Mutating a nanobody against the restriction-modification control element Bcll

The starting design was a 122-residue nanobody set against a mostly helical surface of the bacterial restriction-modification system control element Bcll. All structures and binding effects described here were computed, and none were measured.

Target sequence: MTDYKVVLKKIGLNFRVERTKKSLSQEKFAELANVHTNYIGKVERGEQNLTVRKIVELTNALDISVDSIFDINLN

Starting nanobody: QVQLQESGGGLVQPGGSLRLSCAASGFTFDDDLMYWVRQAPEKGLEWVSTIVGEENLTYYKDSVKGRFTVSRDNAKNTLYLQMNSLKPEDAAQYYCARDLGDYSSDLYFSYRGQGTQVTVSS

Predicted complex (target, then binder):
Amino acid sequence: MTDYKVVLKKIGLNFRVERTKKSLSQEKFAELANVHTNYIGKVERGEQNLTVRKIVELTNALDISVDSIFDINLN
Amino acid sequence: QVQLQESGGGLVQPGGSLRLSCAASGFTFDDDLMYWVRQAPEKGLEWVSTIVGEENLTYYKDSVKGRFTVSRDNAKNTLYLQMNSLKPEDAAQYYCARDLGDYSSDLYFSYRGQGTQVTVSS
């Protein structure tokens, strides 16, 4: 049985890894995604419930595929 | 205060090996994300490799997969990059960096040392 909170934490880690691959601060990522910096912090810690629309907006801001964020191991 | 100091660079022939070290002080390697970046002349910073927390999670730029290995020794507070099969395109100033990833946005800045130069003669 998959717990969505575990999925959010793993997705958040993938966002953090992808952001740092681009040498971006959380502030710069937030600027590109037109959100507050605290929102990026919550996303990366898995503390923000994300809609599909927000996932697409965030991945577009990083110029990465949605597939890369869902590359998670759930067991 | 957080400090990072890179070492281990030098001049090698193509196909050679180097092991870079990044000595950290002012913090411990808990669940922090640490990474290597490099900068060649007339280029911006380029991500090379990432290691995350106590999990054995490592990530590599495609062009270095199979040749580079990132590791950490928490007892020595030191990050390593083992570079094998070096190519001329790997020549750059190499830096280690830290991402804090905590609740405070003021602590998300990447910290870098002065870097260590890798030169591949050809």

Numbering runs sequentially along each chain, with no antibody scheme. In CDR1, Leu33 rested on target Arg16, Val17 and Thr20, and Tyr35 also met Thr20. In CDR2, Val52 and Tyr59 covered target Leu13 and Val17 respectively, while framework Trp47 lay against target Lys21. In CDR3, Asp99 formed salt bridges with target Arg16 and Arg19, Tyr103 leaned on target Arg45, and Tyr108 hydrogen-bonded to target Glu27. Each variant was built on and compared with the best design so far, called the working design.

1. For the L100D, G101D, S105I, Y108P variant, predicted binding deteriorated. No reliable pose emerged. Leu100, Gly101 and Ser105 had only grazed the target, whereas Tyr108 had hydrogen-bonded to target Glu27. Proline lacks that hydroxyl and restricts the backbone, which may have mattered, but any of the four mutations could have contributed.

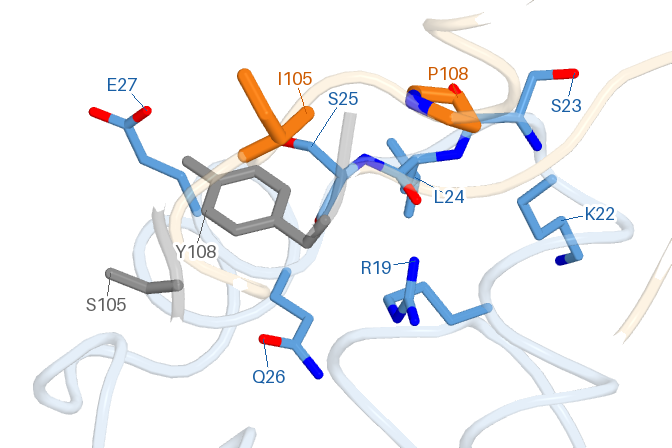
Y108P and S105I overlaid on the earlier pose near target Arg19, Gln26 and Glu27, with old side chains gray, new ones orange and target residues blue. Each close-up shows one of several predicted models, with close polar atoms joined by dashes; some don't hold up in repeat predictions, and the text doesn't count them.

2. The binder bearing S110E underperformed the working design in the prediction. Ser110, in CDR3, had no consistent contact with the target, and the variant could not be placed with confidence, so the contacts don't explain the loss.

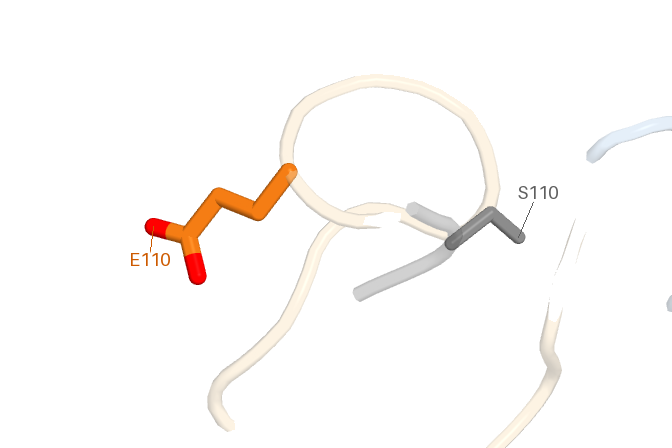
S110E overlaid on the earlier pose, with no target residue near enough to draw.

3. Y59L, G101W, Y103W and S105R together seemed to hurt modelled binding. The complex became uncertain. Tyr59 had covered target Val17 and Tyr103 had met target Arg45, so two packing residues were replaced while two small, lightly touching CDR3 residues became bulky. Either lost packing or crowding could have been responsible.

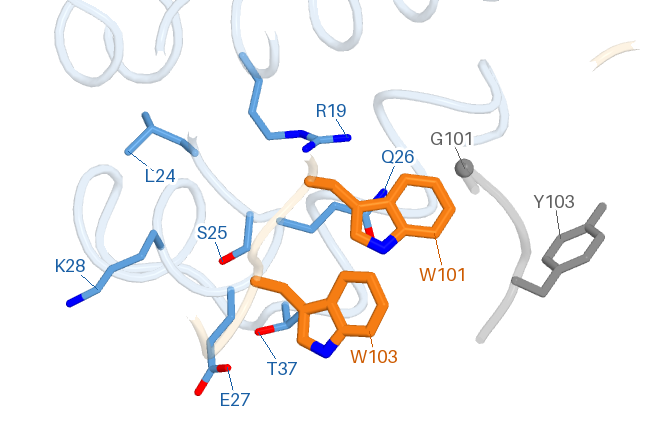
Y103W and G101W overlaid on the earlier pose near target Gln26, Glu27 and Thr37.

4. With L33Y, D99N and G101Q, the nanobody was predicted to bind more loosely. It had no dependable pose. Neutral asparagine cannot reproduce the salt bridges from Asp99 to target Arg16 and Arg19, making D99N a reasonable suspect, although the well-packed Leu33 and the marginal Gly101 changed too.

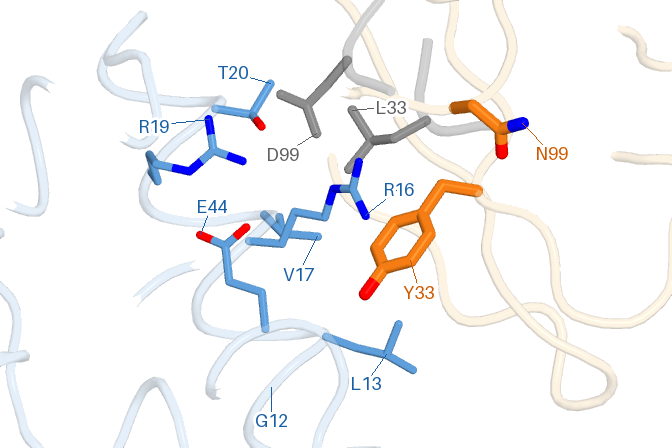
L33Y and D99N beside target Arg16, Val17, Arg19 and Thr20.

5. For the L33Y, Y59V, Y108K variant, computed binding stayed about the same. In a shifted pose, Tyr33 met target Leu13 and Arg16 and hydrogen-bonded to the Glu44 backbone, while Val59 covered target Leu13 and Val17. However, Lys108 let go of target Glu27, and Asp99 lost its bridge to target Arg19. Gains and losses apparently cancelled, and the starting design was retained.

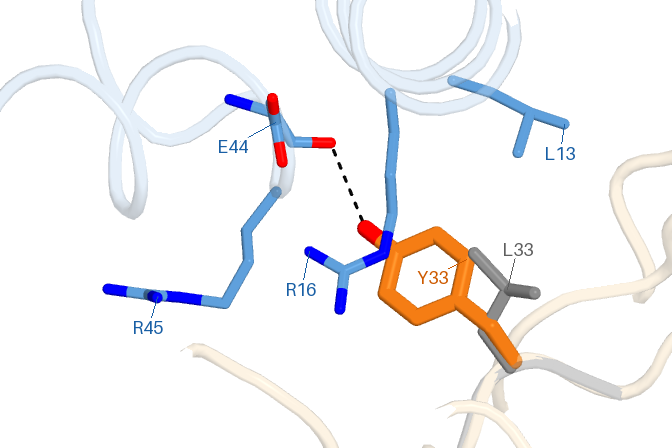
L33Y near target Leu13, Arg16 and Glu44, with the old binder overlaid on the new pose.

6. The binder bearing Y59E fell short of the working design in predicted binding. Its placement was unclear. Tyr59 had lain against target Val17, and a carboxylate is probably a poor partner for that hydrophobic side chain, which valine had still covered in variant 5.

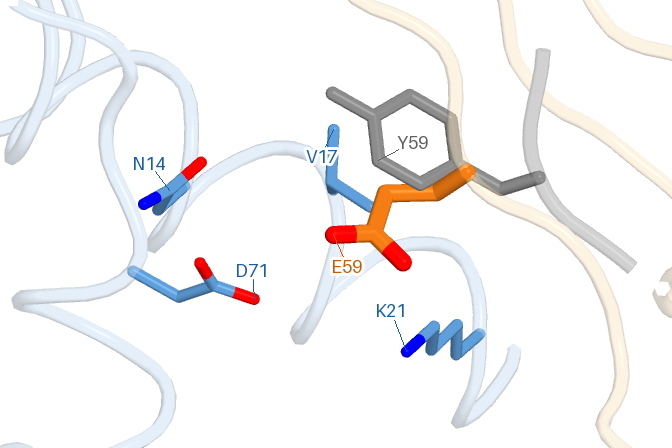
Y59E with target Asn14, Val17, Lys21 and Asp71.

7. D102Y seemed to help modelled binding. Asp102, in CDR3, had only brushed target Arg45, and Tyr102 only brushed target Gln26, so the contacts offer no clear reason. D102Y was carried into the working design.

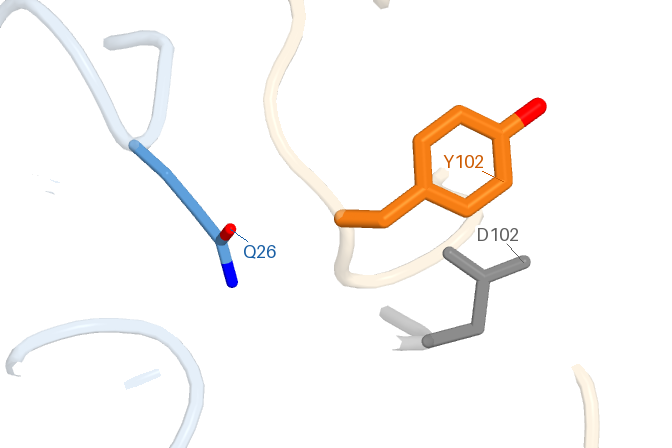
D102Y near target Gln26, with the old binder overlaid on the new pose.

8. With L57I, D99E, D106G and F109K, the nanobody was predicted to bind more tightly. The pose moved, and the longer Glu99 kept the bridges to target Arg16 and Arg19 while leaving Thr20. Gly106 made a backbone hydrogen bond to target Arg45 where Asp106 had no lasting contact, perhaps because glycine let the loop bend differently. Position 57 still only skimmed target Leu13, and 109 stayed unengaged. Elsewhere, Leu107 reached target Thr37, and Asp31 and Tyr108 gained contacts with target Arg16. All four mutations were kept, though none could be credited alone.

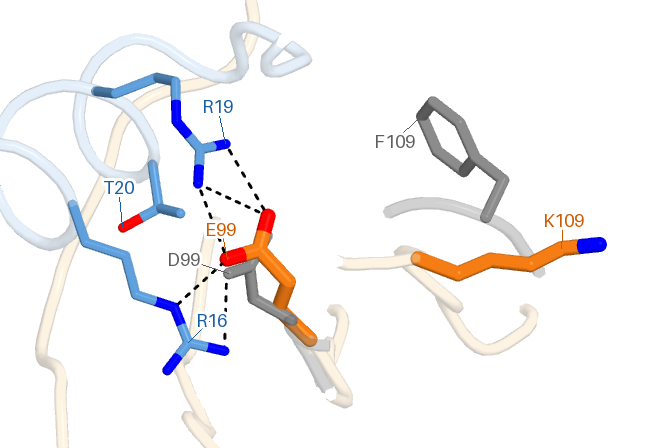
D99E and F109K with target Arg16, Arg19 and Thr20.

9. For the Y103P variant, expected binding was essentially unchanged. By now Tyr103 had no stable hold on the target, and proline had none either. Binder Asp31 lost its backbone hydrogen bond to target Arg16 at little apparent cost. The working design kept Tyr103.

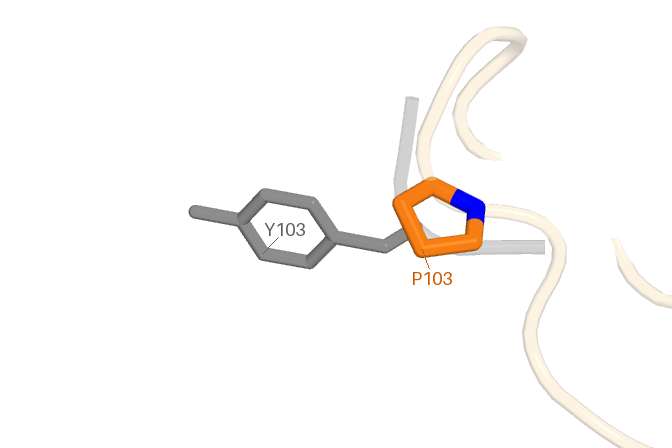
Y103P, with no target residue close enough to show.

10. The binder bearing L33F, Y103D and S110M was predicted to underperform the working design. Phe33 retained leucine's packing against target Arg16 and Thr20 and added Leu13 and Val17, while positions 103 and 110 stayed out of steady contact. The backbone bond from Asp31 to target Arg16 disappeared, but variant 9 had tolerated that. The contacts leave this loss unexplained: touching more of the target did not ensure a better fit.

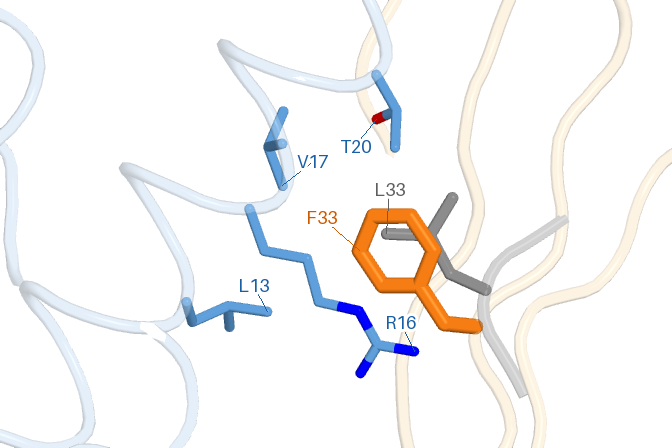
L33F among target Leu13, Arg16, Val17 and Thr20.

11. D31Y, E99Q and G106H seemed to hurt modelled binding badly. No convincing complex formed. Asp31 and Glu99 had both been salt-bridged to target Arg16, and Glu99 to Arg19 as well, so removing both charges plausibly cost a lot. Histidine may also have disturbed the backbone shape with which Gly106 reached target Arg45.

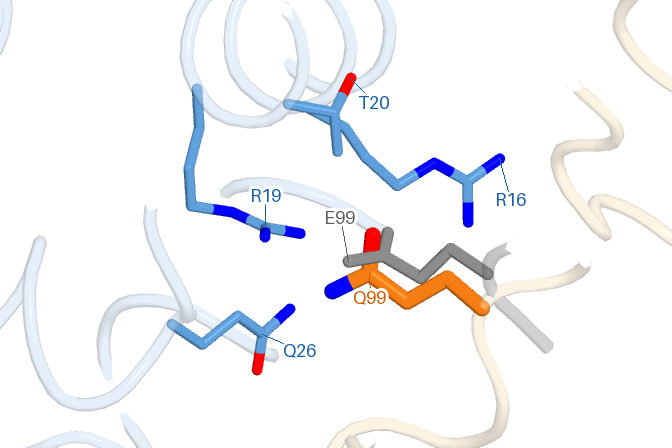
E99Q beside target Arg16, Arg19, Thr20 and Gln26.

12. With L33E, L107A and Y108W, the nanobody was predicted to bind far more loosely. Its pose was unresolved. Leu33 had rested on target Arg16 and Thr20, Leu107 on target Thr37, and Tyr108 on target Arg16 and Gln26. Charging the first, shrinking the second and enlarging the third could each have spoiled the packing.

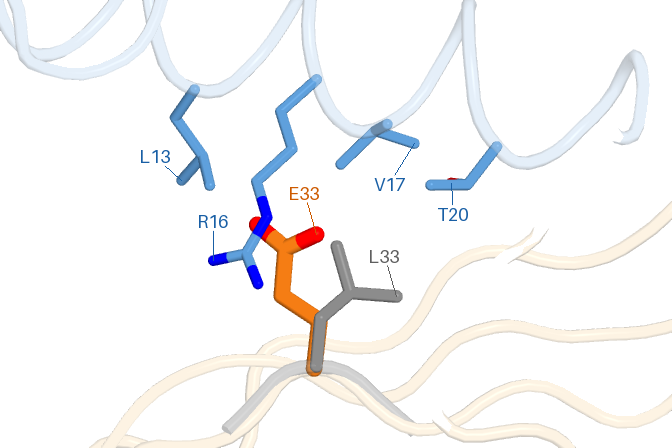
L33E overlaid on the earlier pose near target Leu13, Arg16, Val17 and Thr20.

13. For the L33F, V52I, N56G, Y103D variant, predicted binding deteriorated sharply. There was no trustworthy pose. Asn56 and Tyr103 had not been holding the target, but Leu33 and Val52 had both sat on the target helix carrying Leu13 and Arg16. Enlarging them may have crowded that surface.

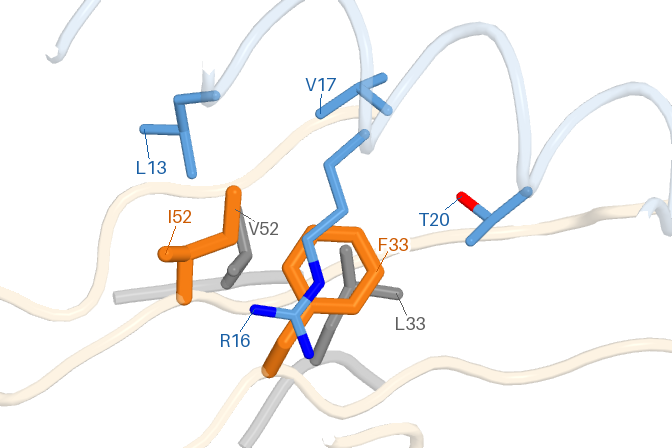
L33F and V52I with target Leu13, Arg16, Val17 and Thr20.

14. The binder bearing Y108D fell far below the working design in computed binding. Tyr108 had packed against target Arg16 and Gln26, with a backbone hydrogen bond to Gln26, and Asp108 kept none of this. The pose shifted, separating binder Tyr35, Gly106 and Leu107 from target Thr20, Arg45 and Thr37 respectively. The ring probably braced this CDR3 arrangement in a way a short acid could not, even near arginines.

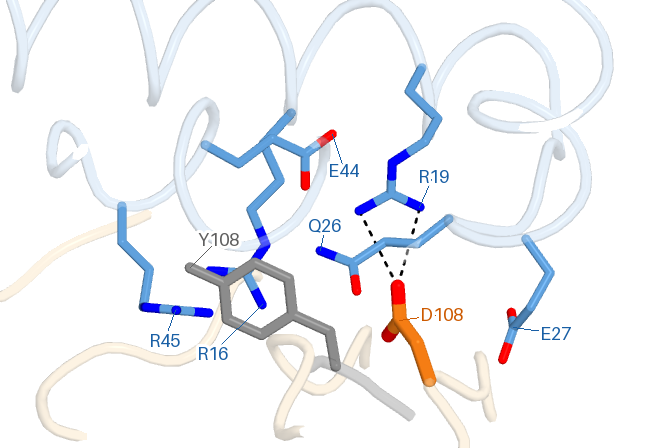
Y108D with target Arg16, Arg19, Gln26 and Arg45.

15. L33F alone seemed to hurt modelled binding severely. Leu33 had fitted against target Arg16 and Thr20, and with phenylalanine the binder had no settled position. This suggests that a rigid ring suited this pose poorly and contributed to the losses in variants 10 and 13. Tyrosine had been tolerated in variant 5, but with other mutations and a different pose.

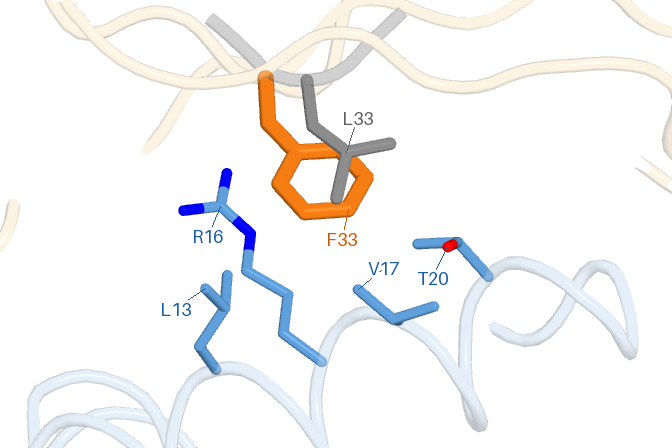
L33F beside target Leu13, Arg16, Val17 and Thr20.

16. With G101L, Y103P and S110E, the nanobody was predicted to bind far more tightly. Where Gly101 had no stable contact, Leu101 lay against target Arg45, whose long side chain offers nonpolar surface. Pro103 and Glu110 stayed unengaged. Asp32 gained a salt bridge to target Arg16 and Tyr59 reached target Lys21, while Asp31 and Glu99 lost their backbone bonds to Arg16. Leu101 is a tempting explanation, but it was never tested alone. Y103P by itself had been neutral and S110E had hurt the starting design, so context probably mattered. All three were kept.

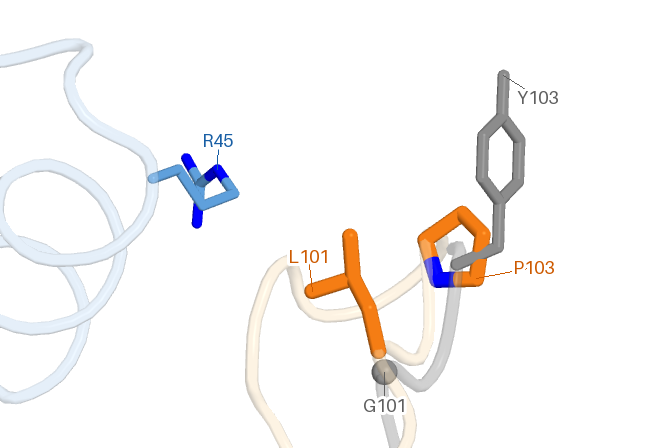
G101L and Y103P with target Arg45.

17. For the E99D, G106L, E110S variant, predicted binding deteriorated greatly. The binder could not be reliably placed. Glu99 had bridged target Arg16 and Arg19, and aspartate might have been too short in this pose, although it had reached both at the start. Leucine may have disrupted the backbone bond from Gly106 to target Arg45, while Glu110 had no steady contact to lose. The working design stood.

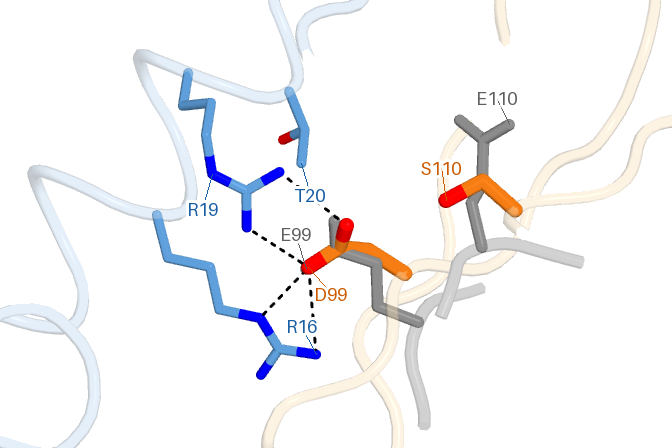
E99D and E110S with target Arg16, Arg19 and Thr20.

The best design overall was variant 16, carrying L57I, D99E, G101L, D102Y, Y103P, D106G, F109K and S110E. It had a confidently modelled interface and was predicted to bind far better than the starting design.

Final nanobody: QVQLQESGGGLVQPGGSLRLSCAASGFTFDDDLMYWVRQAPEKGLEWVSTIVGEENITYYKDSVKGRFTVSRDNAKNTLYLQMNSLKPEDAAQYYCARELLYPSSGLYKEYRGQGTQVTVSS

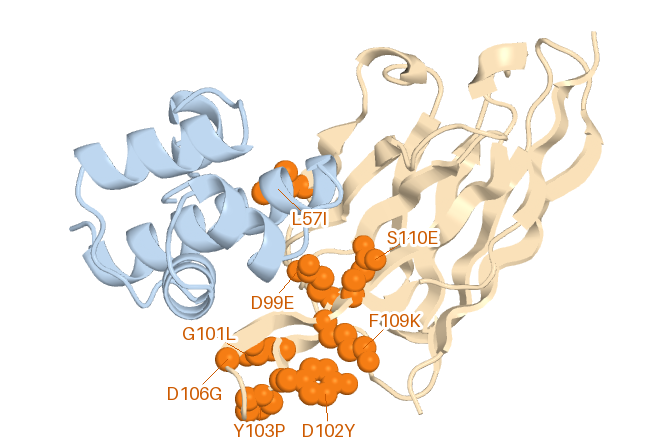
The whole final complex, with the target pale blue, the binder pale orange and side chains that differ from the start as orange spheres.

The predictions favored acidic binder residues facing the target's Arg16 and Arg19, with Glu99 bridging both and Asp32 joining at Arg16. Along that target helix, from Leu13 to Lys21, they favored hydrophobic and aromatic cover from binder Leu33, Tyr35, Trp47, Val52 and Tyr59. In CDR3, the preferred arrangement put Leu101 and the Gly106 backbone at target Arg45, Leu107 at target Gln26 and Thr37, and Tyr108 across target Arg16 and Gln26.

The clearest things to avoid at the predicted interface were phenylalanine at binder position 33 and acids in place of Tyr59 or Tyr108. Neutralizing position 99 or putting a bulky residue at 106 also looked unfavorable, though those changes were only tested alongside other mutations.